The binder covers a broad patch of lysozyme, an enzyme that cuts bacterial cell walls. At one side is a loop mixing hydrophobic and charged side chains, in the middle are helices presenting acids, tyrosines and arginines, and at the other side is a loop where valine and alanine sit beside basic residues.

Here is the target: MSNKTKISVVLLAASAAFFVAVKKDEGYTAKPVIPVKGDVPTQGHGSTVKPNGVPVKMNDPPISRDTADKWLRNDVSKLEVTYKNLLKGVKLSQTEYDIFLDFSYQYGMRAFSNSSILRNLKAGQYKQACVSLLKYKYVAKRDCSIRSNGCFGVWTRQLDRYNKCMGVQ

And here is the starting minibinder, with 67 residues and three helices: QVYDKPLLAYPPEVQDRILRRQHRRAFHLLDEKGVPDEETREVFDEAFAYVFAGDYDAYFALLRRYE

Here is the predicted structure of the unmutated complex.
């Protein structure tokens, strides 16, 4: 199967590659943690709500990596509903599906909905959609492509998304 | 482990972990509440000034206005 073949997003779902990338970035905590002062309890691969809708609490028992995976897949599946709706009529390769879902996981569905990424995809301008990822290199007014601004990882992830996106064009 | 200092006081990998999570959480909150784009930008400018300064009390107080 060609990694460049584009098909209806109805036939796609987040792949193992998507989850490997997210898990690498989120890490894993068996016990609940408060990441920064004042934040909410967080467990597994960055989950704050269990599949049953109950928030994580600091006195919750440890969870296995398998449970953490299930929780992350549940978190992502909720996003995929809106994501696929926004991409109605658009054909993507699996790689493109994973990349733009990863973008949306970070920036939210409204940011994706209003993005030049989505506009270019709907116009059949796939290379321009890849290029549009590079616009998202800021945290507030800080240009993350400048190492001393304390947010370089934002830029390197966007550059990685861009390179993978272009690699299937 | 609970981080409570200015962002640049931490090693780069910790800086990135804090930013990635808070950036994602703030985007999803404002998105979920339907906050207009211009207001979202203004909130983010203020919120991340607090994160960089390590003023997490002010950061979360700002976000709680939208919850």
């Amino acid at each position: 199967m060609s990694n460049k073949t584009k098909i209806s997003v109805v036939l796609l779902a987040a792949s193992a590659a998507f989850f490997v990338a997210v898990k690498k970035d989120e890490g894993y905590t068996a016990k609940p943690v408060i990441p920064v002062k004042g934040d909410v309890p967080t467990q597994g691969h960055g989950s704050t709500v269990k599949p049953n809708g109950v928030p994580v609490k600091m006195n919750d028992p440890p969870i296995s990596r398998d449970t953490a995976d299930k929780w992350l897949r549940n978190d992502v599946s909720k996003l995929e509903v809106t994501y696929k709706n926004l991409l109605k009529g658009v054909k993507l390769s699996q790689t493109e599906y994973d990349i733009f879902l990863d973008f949306s996981y970070q920036y939210g569905m409204r940011a994706f909905s209003n993005s030049s990424i989505l506009r270019n995809l709907k116009a059949g301008q796939y290379k321009q959609a890849c290029v549009s990822l590079l616009k998202y290199k800021y945290v507030a007014k800080r240009d993350c492509s400048i190492r001393s601004n304390g947010c370089f990882g934002v830029w390197t992830r966007q550059l990685d998304r861009y390179n993978k996106c272009m690699g299937v064009q | 482990q609970v981080y409570d200092k200015p962002l640049l006081a931490y090693p780069p990998e910790v800086q990135d972990r804090i930013l990635r999570r808070q950036h994602r959480r703030a985007f999803h909150l404002l998105d979920e509440k339907g906050v207009p784009d211009e207001e979202t930008r203004e909130v983010f400018d203020e919120a991340f000034a607090y994160v960089f300064a390590g003023d997490y009390d002010a950061y979360f107080a700002l976000l709680r206005r939208y919850e």

Every structure and outcome below is a model's prediction, untested in the lab. Each mutant edits the current lead, which at first is the starting design.

With leucine in place of Val2, the binder's predicted affinity stays about where it was. This residue in the binder's opening loop trades contact with the target's Val36 and Lys37 for nearby Ile34, apparently an even exchange.

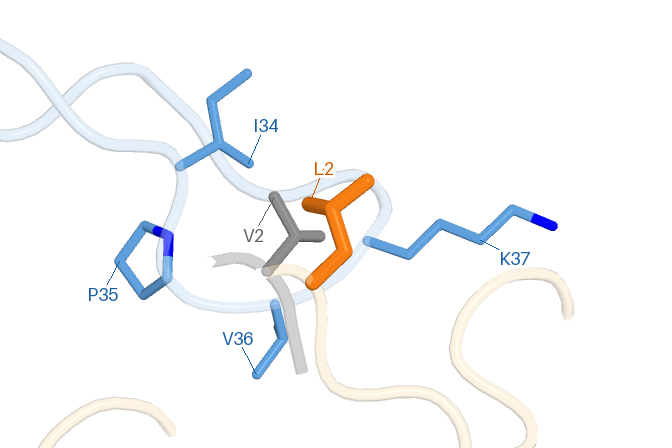
Leucine (orange) in place of Val2 (gray), with target residues Ile34 to Lys37 (blue). In every panel, a dashed line is a polar contact in that particular model; the text counts only contacts that most of the models share.

The mutant with histidine in place of Arg20 and asparagine in place of Val35 is set against the current lead, and its computed binding is indistinguishable. Position 20, in the first helix, loses its salt bridge to the target's Glu26, but the binder's Arg21 picks one up, perhaps compensating. Loop position 35 still bonds to the target's Arg110 through its backbone.

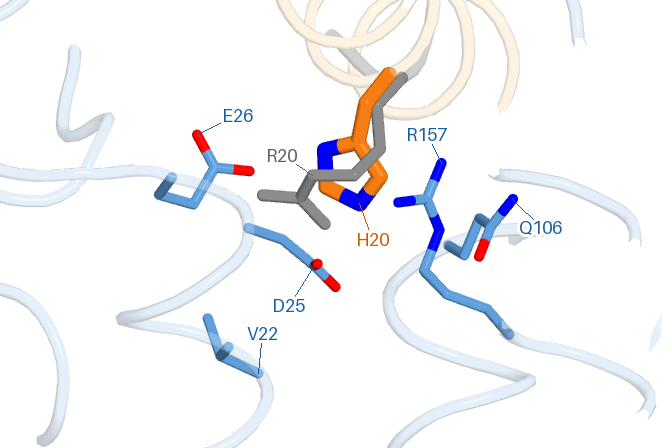
Histidine in place of Arg20, near the target's Asp25, Glu26 and Arg157.

As for alanine in place of Gln22, the binder ends up binding worse in the model. The glutamine reaches from the first helix to hydrogen-bond with the target's Asp39. Alanine cannot, which may explain the cost in this lead.

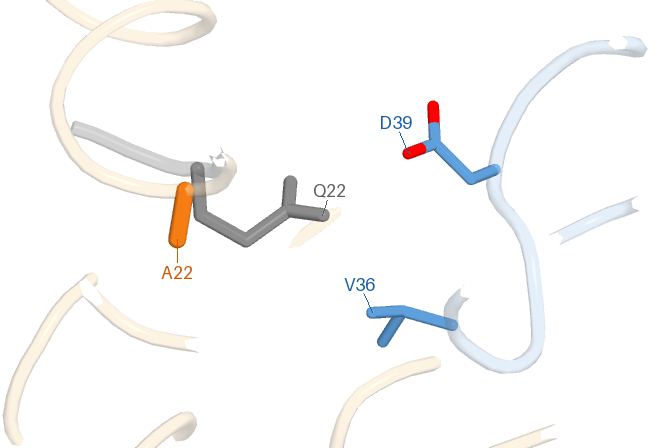
Alanine in place of Gln22, with the target's Val36 and Asp39.

What tyrosine in place of Phe48 does, basically, is reduce predicted binding. This second-helix ring keeps touching the target's Val139 and adds Ala140. A hydroxyl may be poorly suited to such nonpolar neighbors.

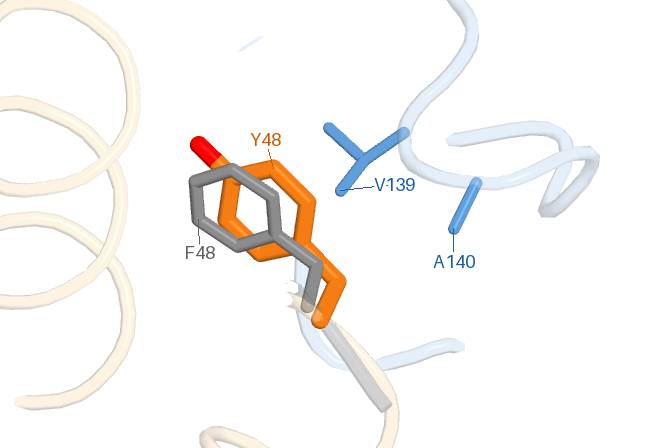
Tyrosine in place of Phe48, beside the target's Val139 and Ala140.

The binder with proline in place of Asp16 is expected to grip the target far less tightly. A salt bridge to the target's Arg157 gives way to contact with its Gly153. Losing the charge pair probably hurts, and proline may also disturb the first helix.

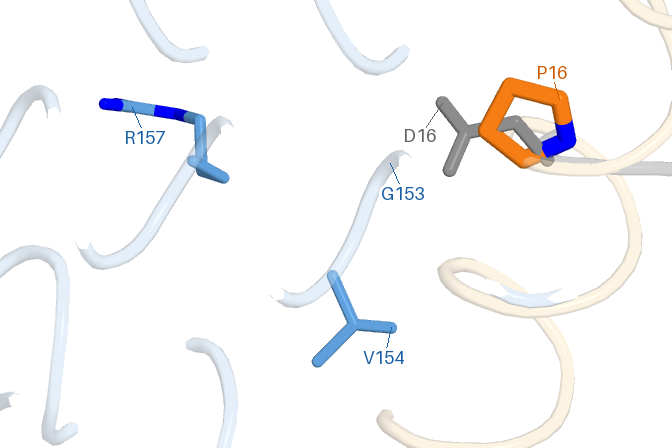
Proline in place of Asp16, with the target's Gly153, Val154 and Arg157.

When tyrosine is introduced in place of Phe27, modelled binding holds steady. Either ring lies between the first helix and the target's Tyr107, and the hydroxyl finds no new partner.

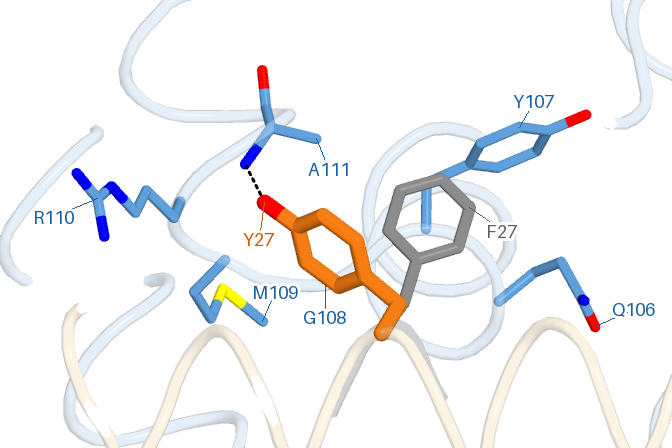
Tyrosine in place of Phe27, alongside target residues Gln106 to Ala111.

With glutamate in place of Arg20 and serine in place of Phe60, predicted affinity falls sharply. The model cannot place this mutant reliably, so only the old contacts offer clues. Glutamate would bring negative charge toward the target's acidic Asp25 and Glu26, while serine removes a third-helix ring that covers target residues Val36 to Asp39. Either or both could be responsible.

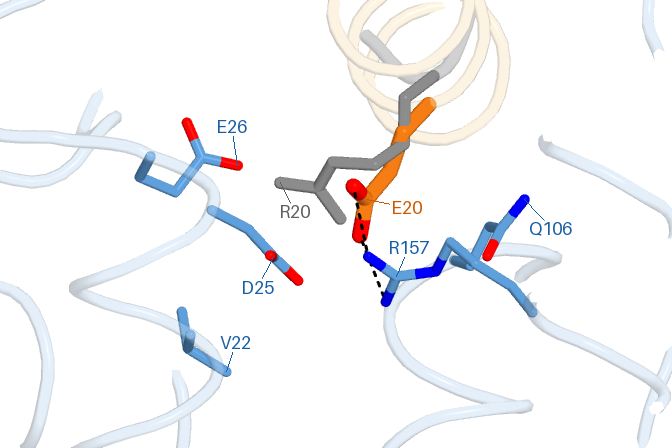
Glutamate in place of Arg20, with the target's Asp25, Glu26 and Arg157.

Set against the current lead, the mutant with phenylalanine in place of Tyr56 is indistinguishable in computed binding. This third-helix ring still rests on the target's Val36 and Lys37, so the hydroxyl seems dispensable.

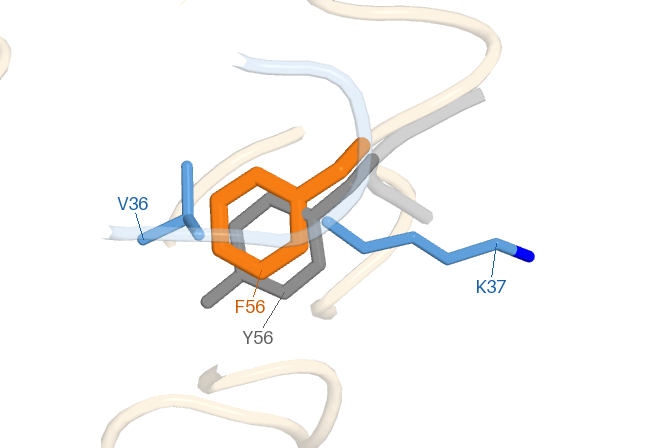
Phenylalanine in place of Tyr56, beside the target's Val36 and Lys37.

As for glycine in place of Phe27 and serine in place of Phe52, the binder is predicted to end up binding worse. Glycine abandons the target's Tyr107 and tends to loosen helices. In the second helix, serine swaps packing against the target's Arg142 and Gly150 for a hydrogen bond to that arginine. Both edits remove nonpolar surface, and their effects cannot be separated.

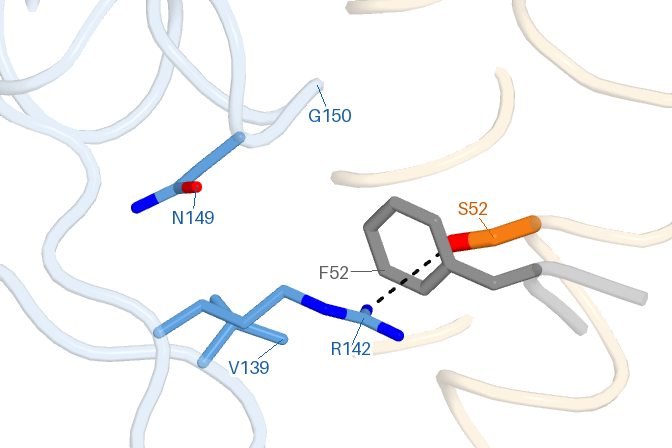
Serine in place of Phe52, near the target's Arg142 and Gly150.

What asparagine in place of Gln22 and phenylalanine in place of Asp45 do together is reduce modelled binding. The shorter amide loses the hydrogen bond to the target's Asp39. On the second helix, an acid lying against the target's Lys141 becomes a ring that only grazes its Ala140. Either loss could matter.

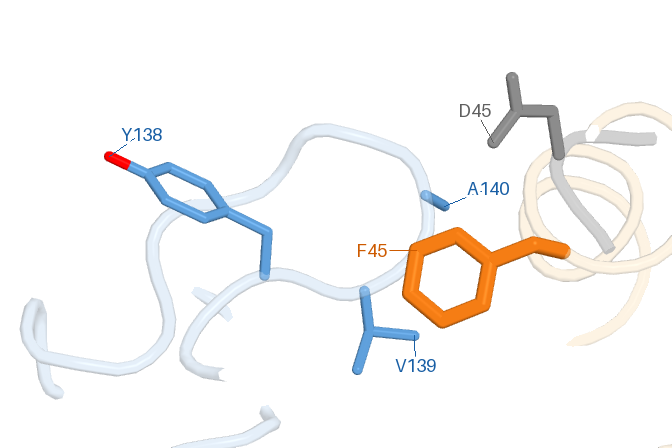
Phenylalanine in place of Asp45, with the old binder laid onto the new pose near target residues Tyr138 to Ala140.

The binder with methionine in place of Phe48 is predicted to grip the target more tightly, and it becomes the current lead. Methionine touches the target's Ala140 as well as Val139, the binder's Phe52 settles onto both, and its Asp45 forms a salt bridge with the target's Lys141. A flexible, nonpolar chain may let the second helix fit this loop more closely.

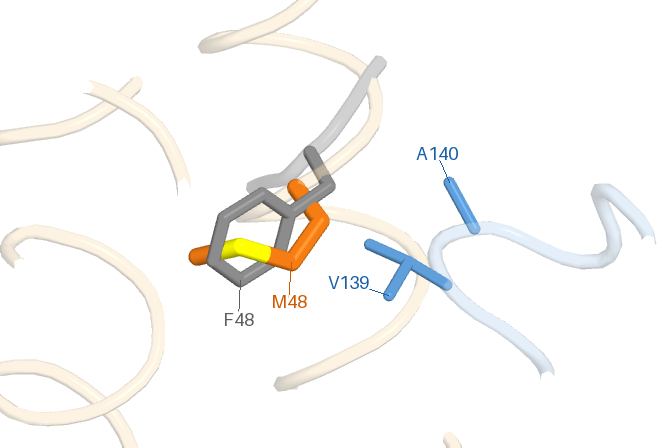
Methionine in place of Phe48, beside the target's Val139 and Ala140.

When asparagine in place of Gln22 and glutamine in place of Arg24 enter this lead, computed binding declines steeply. Position 22 again loses its bond to the target's Asp39. Position 24, on the same helix, gives up a salt bridge to the target's Glu26 and packing on its Tyr105 and Gln106, gaining a hydrogen bond to the Tyr105 backbone. Weakening two neighboring anchors may be too much to absorb.

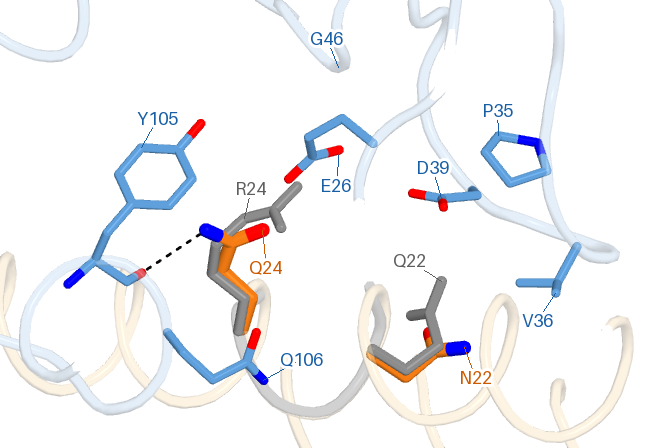
Glutamine in place of Arg24 and asparagine in place of Gln22, with the target's Glu26, Asp39 and Tyr105.

With valine in place of Met48, predicted affinity falls. Valine still touches the target's Val139 and Ala140, but the binder's Phe52 leaves them and its Asp45 loses the salt bridge. Being hydrophobic seems insufficient here, and a short, branched chain may seat its neighbors less well.

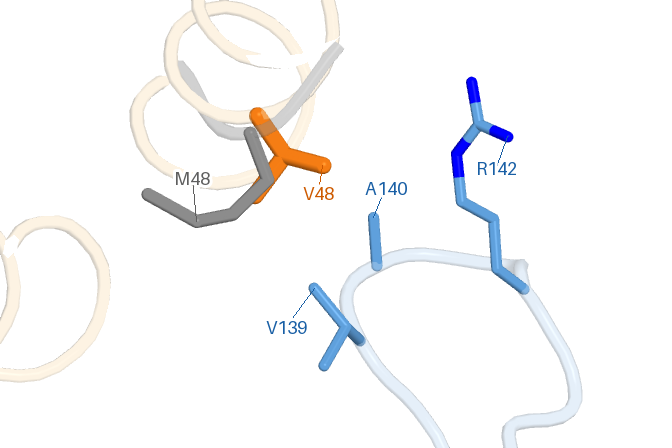
Valine in place of Met48, with the target's Val139, Ala140 and Arg142.

The mutant with glutamate in place of Asp57 proves comparable to the current lead in modelled binding. The third helix loses a salt bridge to the target's Lys37, suggesting that this pair contributes little.

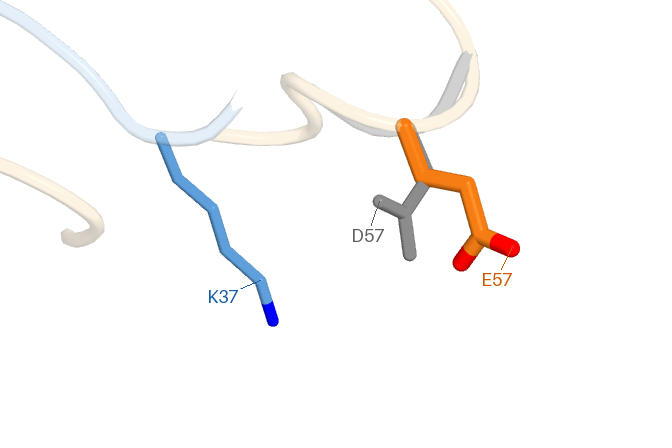
Glutamate in place of Asp57, with the target's Lys37.

As for proline in place of Val2 and tyrosine in place of Phe27, the binder is expected to bind about as well as before. Position 2 shifts from the target's Lys37 to Ile34 while keeping Val36, and the ring at 27 stays on the target's Tyr107.

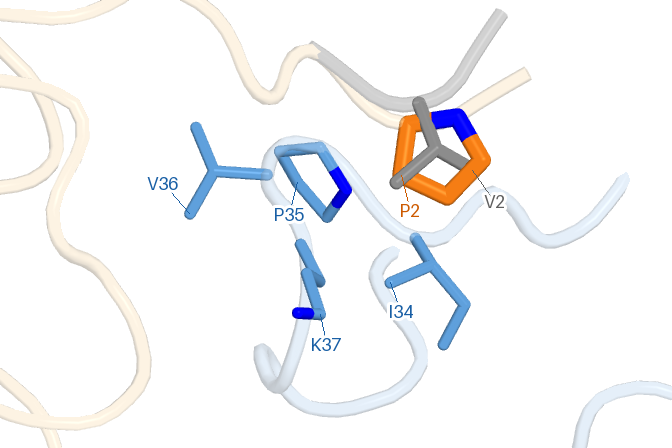
Proline in place of Val2, alongside target residues Ile34 to Lys37.

What alanine in place of Gln22 and asparagine in place of Phe27 do, basically, is leave predicted binding as it was. Asparagine maintains contact with the target's Tyr107 without a ring. Alanine again forfeits the bond to the target's Asp39, and the contacts do not explain why that is tolerated this time.

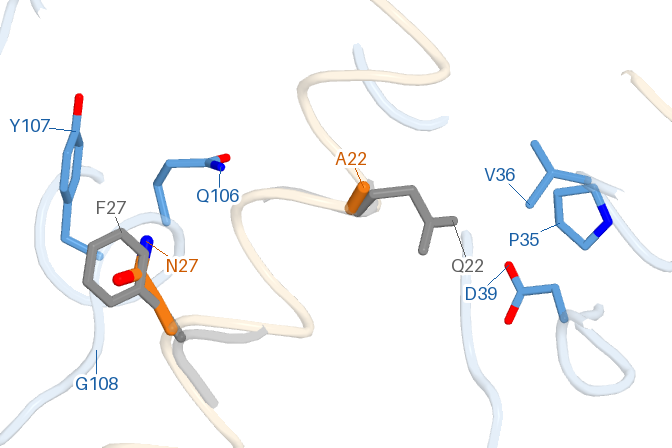
Asparagine in place of Phe27 and alanine in place of Gln22, near the target's Tyr107 and Asp39.

The binder with tyrosine in place of Asp37 and valine in place of Phe44 grips the target more tightly in the model, and both edits join the current lead. At the start of the second helix, the aspartate makes a salt bridge to the target's Arg110 and a hydrogen bond to its Asn114. Tyrosine instead lies against both and the target's Ala111. That broader packing is a plausible cause, but position 44, which has no lasting target contact in either form, could contribute indirectly.

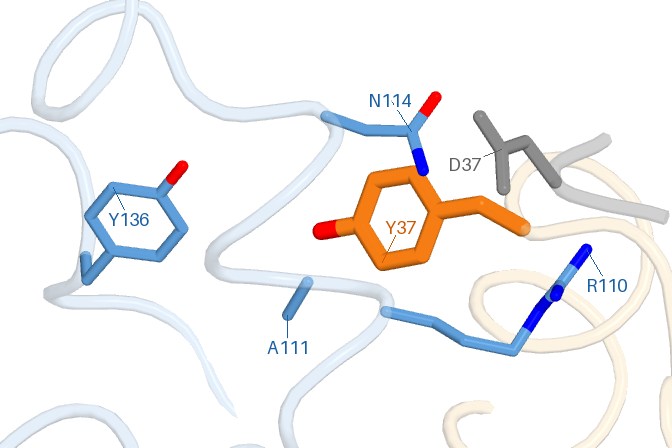
Tyrosine in place of Asp37, with the target's Arg110, Ala111 and Asn114.

When methionine in place of Val2 and glycine in place of Arg21 are introduced, predicted binding holds steady, and the lead is unchanged. Methionine adds the target's Ile34 and Val36 to an existing contact with its Lys37. In the first helix, positions 21 and 24 both lose salt bridges to the target's Glu26. The changes may offset each other, or each may matter little.

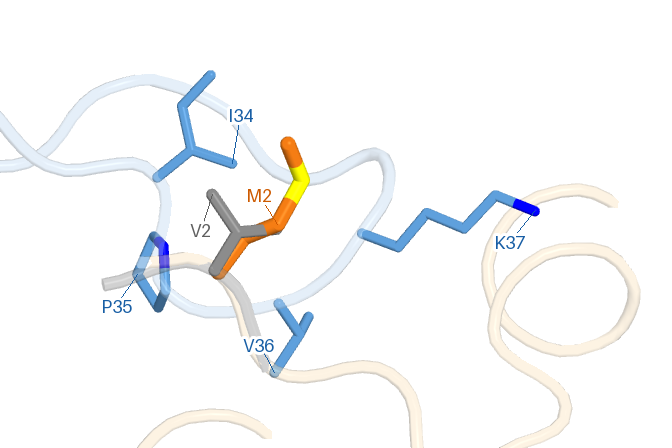
Methionine in place of Val2, alongside target residues Ile34 to Lys37.

The best design overall carries tyrosine in place of Asp37, valine in place of Phe44 and methionine in place of Phe48. It is predicted to bind far better than the start, with a confidently modelled interface.

Its sequence is: QVYDKPLLAYPPEVQDRILRRQHRRAFHLLDEKGVPYEETREVVDEAMAYVFAGDYDAYFALLRRYE

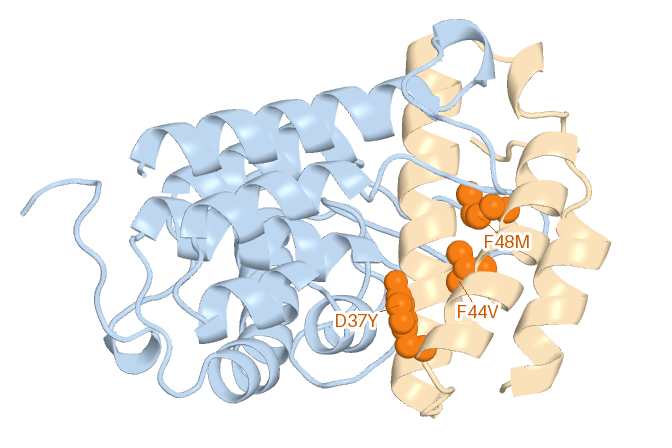
The final complex, with the target pale blue, the binder pale orange and the side chains that differ from the start as orange spheres.

For this target, the predictions favor a first helix that answers charge with charge: Asp16 facing the target's Arg157, Arg20 and Arg24 near its Glu26, and Arg25, along with polar Gln22, at its Asp39. On the second helix they favor flexible, nonpolar methionine at 48, with acidic Asp45 and aromatic Phe52, against the target's loop from Val139 to Arg142. They also favor tyrosine at 37 over the target's Arg110, tested only together with valine at 44. The third helix supplies rings at 56 and 60 to cover the target's loop around Val36.

Binder positions 2, 27 and 57 look more forgiving. The predictions argue against proline at 16 and tyrosine or valine at 48, and shortening Gln22 usually comes with a loss. On the less direct evidence of paired edits, they also discourage an acid at 20, glutamine at 24, a ring at 45, and cutting the rings at 27, 52 or 60 down to glycine or serine.